The target is a YbjN domain-containing protein from Novosphingobium.

Target sequence: MVADGLPHRLITLDGLSQWCALNAFTVEEIGADEVFLTDQTTGSAWSLFRVEDWLQLKGLVLEDVEPELPMCLTLARLHDRLLGCRFSIDQQHGVVIVADFARAAQSMEAIGETLMQMQSIIDQTVGLLEDVVESDVAADEFAIDRAFGVTGSLRVH

Starting binder sequence: SKRRAAGMIWQLRTAVNYLSPKNRPKGQKVVEKIKRALDNGDSSEKVADLLEDVLAIVEADGTNPKIVRFLIRQIKQ

Co-folded model of the target and the binder:
């Protein structure tokens, strides 16, 4: 069934505002197809951006990070541990975490669940990523395991 | 907090990118002053004054001021 004349927006500002109020987020329009969410509890900032039939959720992880080899290697290693989202380096914003929602996957429940998952990943990884910035040395698998709380392969030396 | 400061700068950098080409460099310059003020641990009053400068640019440009007004309210709390 094709519903002619329906808006392309599958998530309404009203529905988003209700979810935000229930979850201690603020929501502010910033552009024609972009809103910013702020988590009042953690201080994390999020962008929800519409491109055609897609929504992209983006969260700031670290500001002002240059795409140097140690950081890029670290992010590539981290991606091996992720499902449903990715890190990206945005020249203006540094390291961000991103999820895309095709039209059929767009629901406030899906966005809310993904927000919580991405926040957990931010909390687990931001310290490791800050260490990479300070040291200019890529994180190894031991450091990544510690960040995610994986202890099943402690090495004996 | 450091995370809130980073989020504010991200929102401001995004907001000033919506400015017309004539006013975008002016907005970008003030946002980078705000970035330096936050990095230096300057007072919330000084940051709020700089945010008012961004607001004036956004309003004169005719661009949506809502996010900048929101940030001013946040810093004054």
């Amino acid at each position: 069934m094709v519903a002619d004349g329906l808006p392309h927006r599958l998530i309404t500002l009203d529905g988003l505002s209700q979810w935000c109020a229930l979850n201690a987020f603020t929501v502010e329009e910033i552009g024609a197809d972009e809103v910013f969410l702020t988590d009042q509890t953690t201080g994390s900032a999020w962008s929800l951006f519409r491109v055609e039939d897609w929504l992209q959720l983006k969260g700031l992880v670290l500001e002002d990070v240059e795409p140097e080899l140690p950081m890029c290697l670290t992010l590539a290693r981290l991606h091996d541990r992720l499902l449903g989202c990715r890190f990206s380096i945005d020249q203006q914003h540094g390291v961000v975490i991103v999820a895309d929602f095709a039209r059929a996957a767009q629901s406030m429940e899906a966005i809310g669940e993904t927000l919580m998952q991405m926040q957990s990943i931010i909390d687990q990884t931001v310290g490791l990523l800050e260490d990479v910035v300070e040291s200019d040395v890529a994180a190894d698998e031991f450091a990544i395991d510690r960040a995610f709380g994986v202890t099943g392969s402690l090495r004996v030396h | 907090s450091k995370r809130r400061a980073a989020g504010m700068i991200w929102q401001l950098r995004t907001a000033v990118n919506y400015l017309s080409p004539k006013n975008r460099p002016k907005g970008q310059k003030v946002v980078e002053k705000i970035k330096r003020a936050l990095d230096n641990g300057d007072s919330s009053e000084k940051v709020a004054d700089l945010l008012e400068d961004v607001l004036a640019i956004v309003e004169a440009d005719g661009t949506n001021p809502k996010i900048v007004r929101f940030l001013i309210r946040q810093i004054k709390q």

Every structure and binding outcome here is a prediction from a modelled interface, not a measurement.

## Round 1

Swapping Q to N at position 11 and R to E at position 13 is expected to reduce affinity sharply. In the incumbent's first helix, Q11 rests against target F36 and hydrogen-bonds to T38, while R13 forms a salt bridge with target D64. The variant cannot be placed reliably. Asparagine may fall short, and glutamate may repel D64, but their effects are inseparable here.

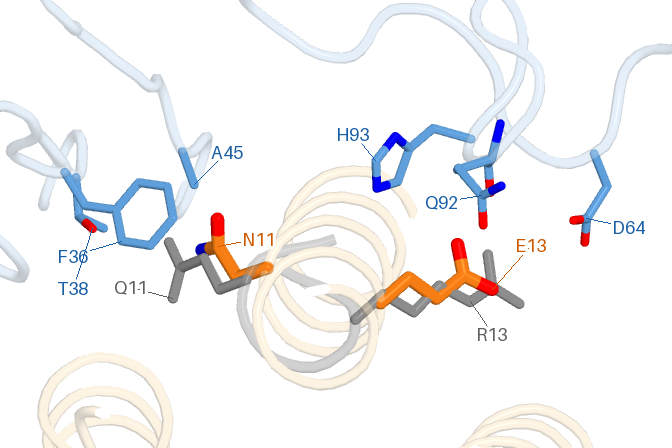
Q to N at 11 and R to E at 13 near target F36, T38 and D64, with old side chains gray, new ones orange and target residues blue. Here and below, any dashes link polar atoms that lie close in one sampled model; a bond that most other predictions lack is treated as absent in the text.

## Round 2

With R to E at position 3 and F to Q at position 70, the design scores below the incumbent. Binder position 3 loses its salt bridge to target D123 and its contact with G43, keeping S44. In helix 4, glutamine still meets target E28 but misses T26, which the ring reached. Either loss could matter.

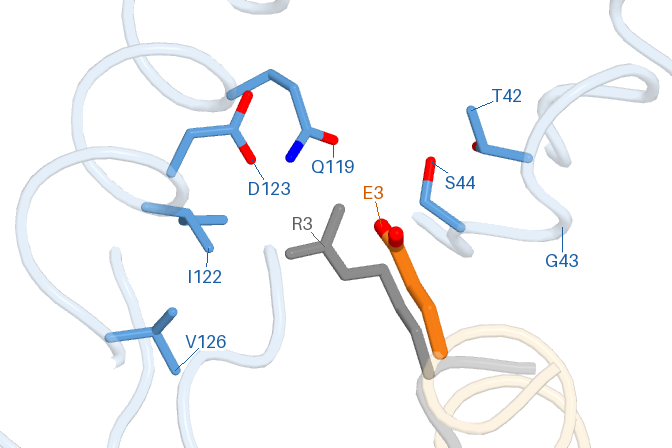
R to E at 3, with target G43, S44 and D123.

## Round 3

Swapping Q to R at position 11 and T to I at position 14 leaves predicted affinity about level. Arginine keeps the contacts with target F36 and T38 and adds A45. Isoleucine stays against target F36, exchanging I30 for Q92. Both positions seem to accept larger side chains, but neither swap is kept.

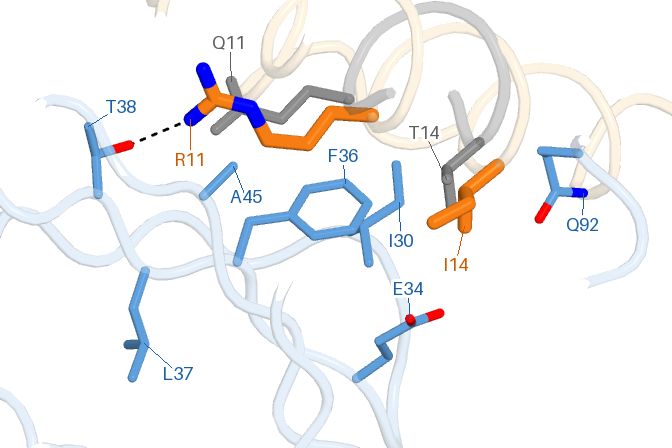
Q to R at 11 and T to I at 14, with target I30, F36, T38, A45 and Q92.

## Round 4

The modelled interface deteriorates badly with R to S at position 13 and Q to L at position 74. Serine gives up the salt bridge to target D64, and binder A15 loses target I30. Position 74 has no lasting contact before or after, so the missing arginine is the likelier cause, consistent with round 1.

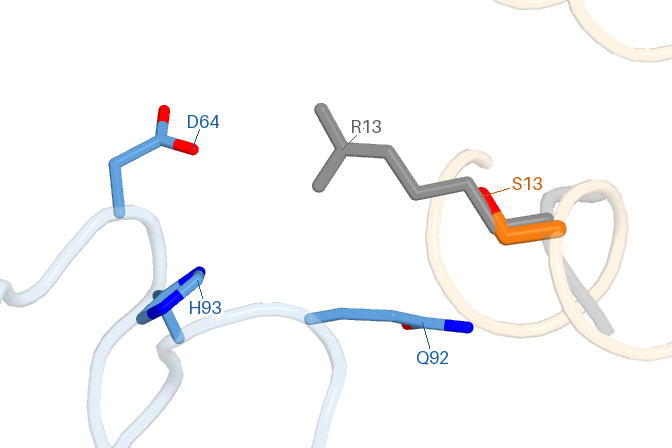
R to S at 13, with target D64, Q92 and H93.

## Round 5

Swapping W to L at position 10 and K to N at position 35 makes binding far less likely, by the model. No dependable pose emerges. The incumbent's W10 nestles among target F36, A45 to S47 and K58 to L60, and hydrogen-bonds to H93. Leucine probably underfills that site, though binder K35's salt bridges from helix 2 to target E63 and D64 are removed too.

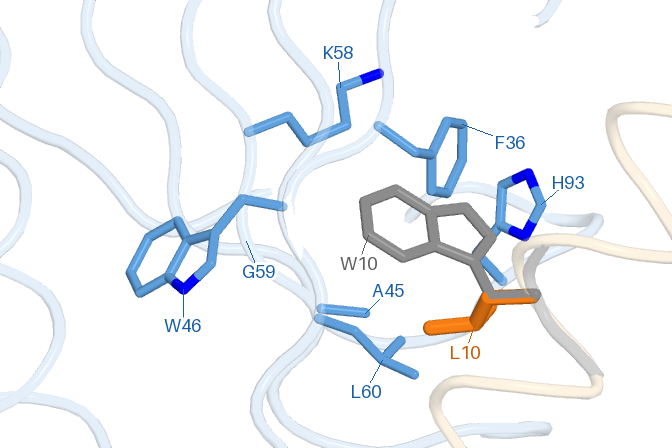
W to L at 10, overlaid on the earlier design's pose, with target F36, W46, L60 and H93.

## Round 6

With K to F at position 2 and A to L at position 15, the design scores alongside the incumbent, which stays. Position 2 loses its salt bridge to target E130, and leucine touches target I30 just as alanine does. Binder T14 replaces N17 as the hydrogen-bond partner of target Q92. The E130 bridge looks dispensable, perhaps because it sits at the fringe.

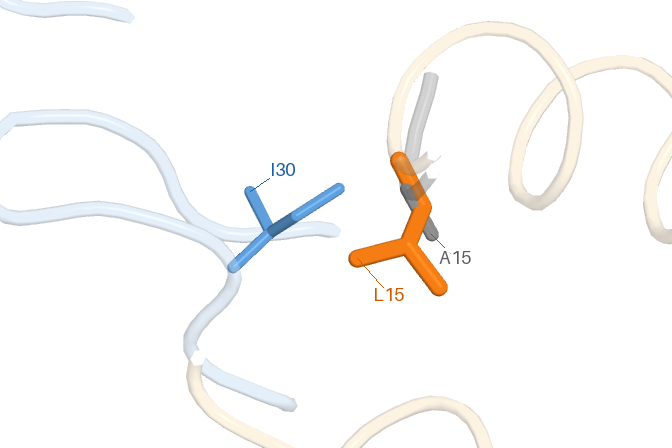
A to L at 15, with target I30.

## Round 7

A steep drop in affinity is predicted for I to G at position 9 and W to E at position 10. The model finds no convincing placement. Binder I9 only grazes target E63, but glycine can weaken a helix. Glutamate, meanwhile, substitutes a charge for the broad tryptophan ring. Together with round 5, this suggests that W10 anchors the binder.

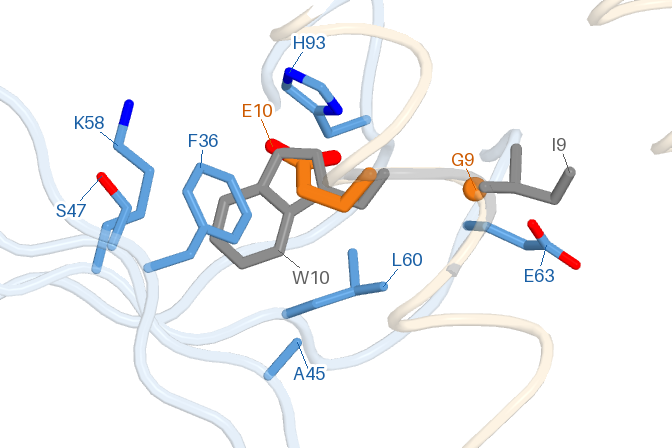
I to G at 9 and W to E at 10, overlaid on the earlier design's pose, with target F36, K58, L60 and E63.

## Round 8

Swapping A to L at position 15 and N to F at position 64 leaves the modelled interface about as good as before. Leucine again meets target I30. In a binder loop, phenylalanine spreads over target E29, I30 and G31, where asparagine only brushes E29. The extra contact brings no evident gain, and neither swap is kept.

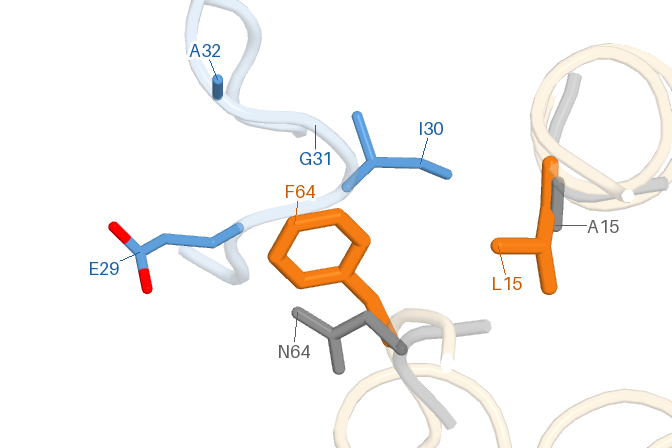
A to L at 15 and N to F at 64, with target E29, I30 and G31.

## Round 9

The design with F to N at position 70 and R to K at position 73 scores below the incumbent. Asparagine gains a hydrogen bond to target E28 but loses T26, while lysine drops arginine's faint contact with E28. As in round 2, a small amide seems a poor substitute for a ring across this strand.

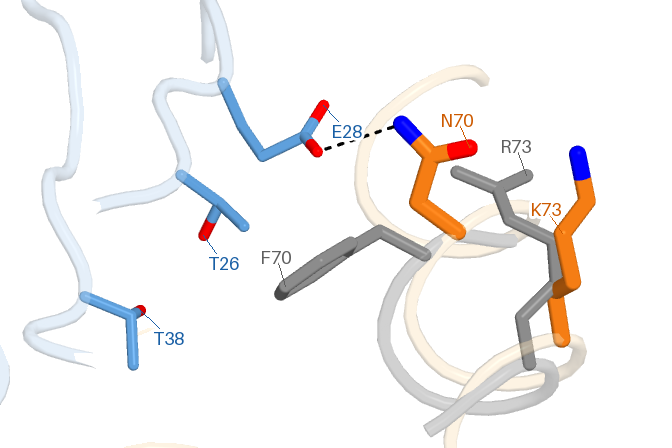
F to N at 70 and R to K at 73, with target T26 and E28.

## Round 10

Swapping R to Q at position 3 and Y to F at position 18 is expected to reduce affinity. Glutamine merely skims the region around target G43 and forms no salt bridge with D123. Phenylalanine still covers target I30 and G31 but lacks the hydroxyl that bonds to E34. Both swaps remove a polar link to an acid, and either may be responsible.

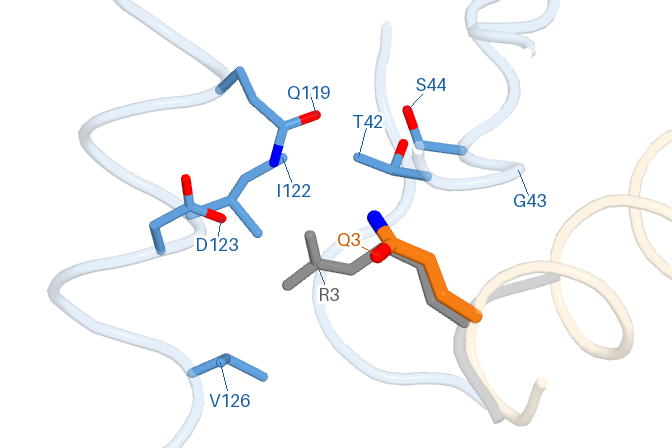
R to Q at 3, with target G43, S44, Q119 and D123.

## Round 11

With R to Y at position 4 and K to R at position 35, binding is about equally likely, by the model. Tyrosine keeps target G43 and trades a hydrogen bond to the Q40 backbone for contact with T38. Arginine preserves the salt bridges to target E63 and D64, suggesting that either positive side chain serves. The incumbent stays.

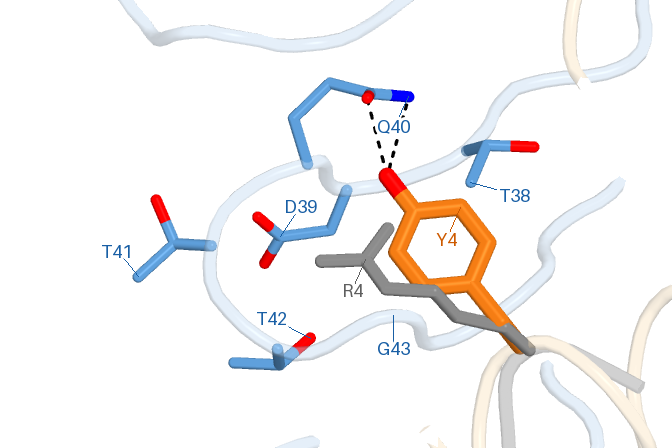
R to Y at 4, with target T38, Q40 and G43.

## Round 12

The modelled interface deteriorates with K to E at position 35 and N to D at position 64. Glutamate now faces target E63 and D64 with their own charge, while the binder's new aspartate only grazes target I30. Turning attraction into repulsion is the likelier cause, although binder W10 also loses target F36 and S47.

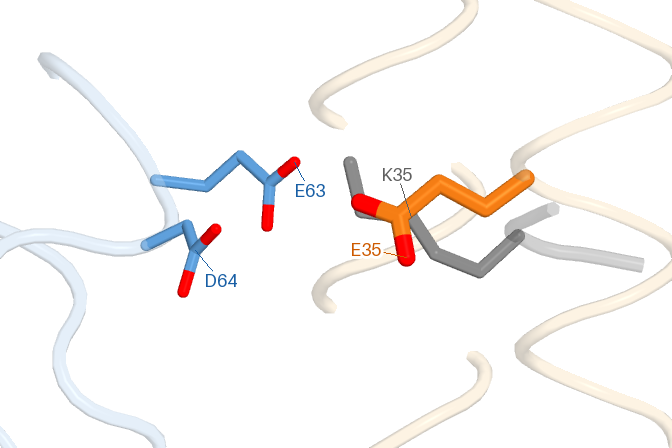
K to E at 35, with target E63 and D64.

## Round 13

Swapping Q to H at position 11 and K to S at position 66 is expected to enhance affinity. Histidine keeps target F36, adds A45, and hydrogen-bonds to the W46 backbone in place of T38. In helix 4, serine hydrogen-bonds to target E28, which lysine hardly reaches. Either bond may help. Binder W10 also gains target D90 and V96, but it does so in rounds 3, 6 and 8 without benefit. Both swaps enter the new incumbent.

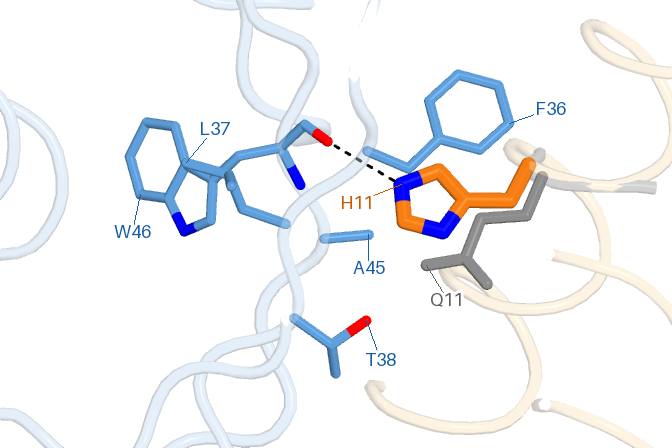
Q to H at 11, with target F36, T38, A45 and W46.

## Round 14

With A to V at position 48 and N to S at position 64, the design scores level with the incumbent. Position 48, in helix 3, stays clear of the target. Serine firms up a light contact with target I30 and bonds to the E29 backbone. As in round 8, more contact from this loop does not pay, and both swaps are dropped.

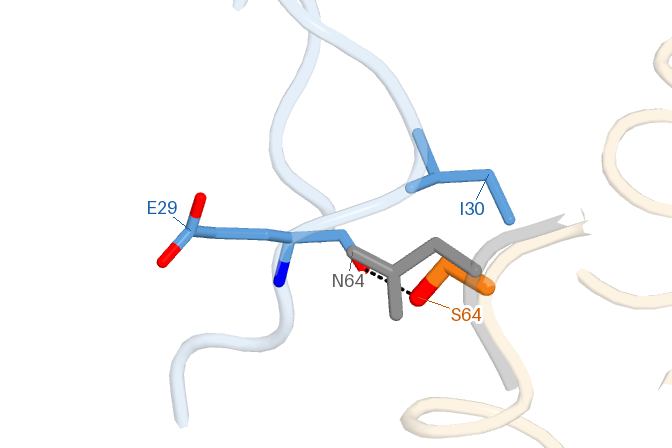
N to S at 64, with target E29 and I30.

## Round 15

Binding becomes less likely, by the model, with Y to I at position 18 and R to K at position 73. Isoleucine scarcely reaches target I30 and loses both G31 and the hydrogen bond to E34. Lysine again gives up a marginal contact with target E28. The tyrosine looks the greater loss, though the lysine is never tested alone.

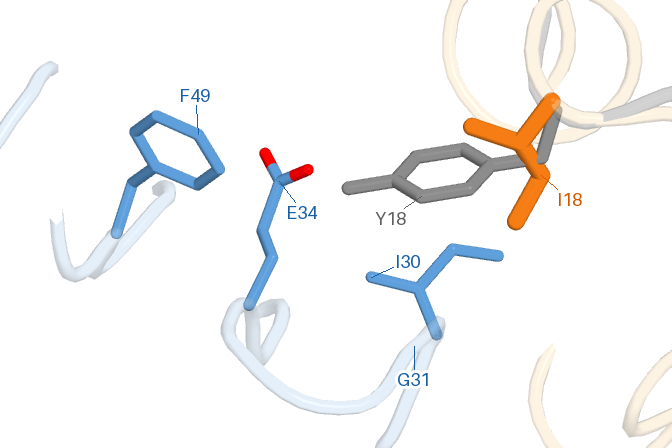
Y to I at 18, with target I30, G31 and E34.

## Round 16

The modelled interface improves with T to I at position 14 and F to Y at position 70. Isoleucine remains against target F36 but gives up threonine's hydrogen bond to Q92. Tyrosine keeps the ring over target T26 and E28 and adds a hydrogen bond to T26. That hydroxyl is a plausible contributor, though isoleucine, part of a neutral pair in round 3, may help here. Both swaps carry forward.

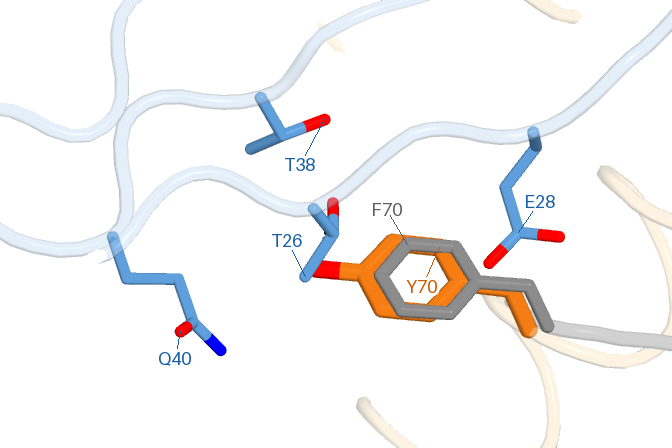
F to Y at 70, with target T26 and E28.

## Round 17

With I to E at position 14 and K to P at position 35, the design scores below the incumbent. Glutamate still touches target F36 but brings negative charge near E34. Proline forfeits the salt bridges to target E63 and D64 and may distort helix 2. Either change could account for the decline.

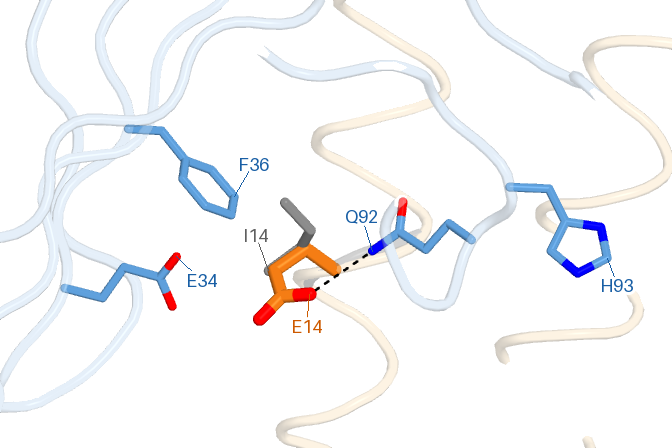
I to E at 14, with target E34 and F36.

## Round 18

Predicted affinity falls with R to H at position 3 and R to N at position 4. Histidine loses the salt bridge to target D123, asparagine loses the bond to the target's Q40 backbone, and both just brush target G43. Since position 4 accepts tyrosine in round 11, while every variant lacking R3 scores lower, R3 is probably the more important arginine.

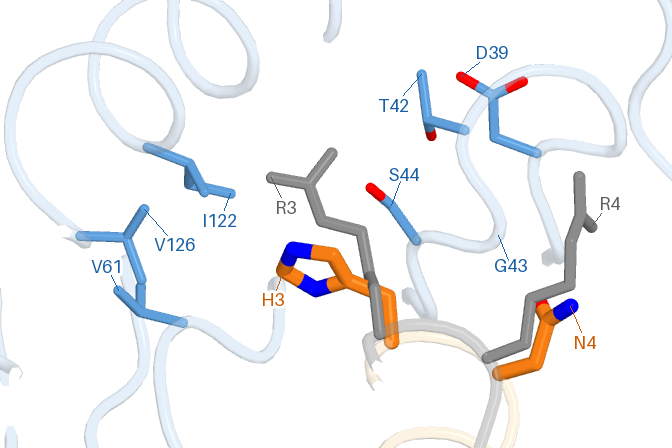
R to H at 3 and R to N at 4, with target T42, G43 and S44.

## What the predictions favor

The best design comes from round 16 and carries H11, I14, S66 and Y70. It scores far above the start, with a confidently modelled interface.

Final binder sequence: SKRRAAGMIWHLRIAVNYLSPKNRPKGQKVVEKIKRALDNGDSSEKVADLLEDVLAIVEADGTNPSIVRYLIRQIKQ

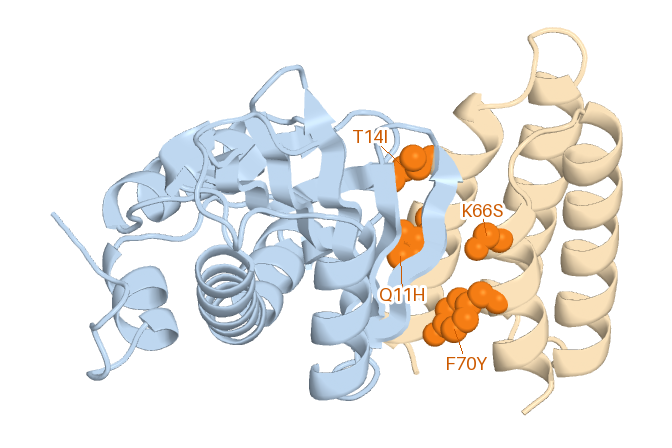
The whole final complex, with the target pale blue, the binder pale orange and side chains that differ from the start as orange spheres.

Because swaps come in pairs, preferences at single positions remain inferences. The predictions favor a first helix with tryptophan at 10, filling the site lined by target A45 to S47, K58 to L60 and V96. Beside it, binder H11 and I14 cover target F36, with the histidine bonding to the W46 backbone.

Around this core, the target's acids call for positive partners: binder R3 for target D123, R13 for D64, and lysine or arginine at 35 for E63 and D64. The target's strands suit hydroxyl groups, with binder Y18 bonding to target E34, Y70 to T26 and S66 to E28.

Avoid replacing W10, removing those positive charges, trading the rings at 18 or 70 for smaller side chains, or putting acids at binder positions 3, 13, 14 or 35. Positions 2, 15, 48 and 64 look more tolerant, but the swaps tried there bring no predicted gain.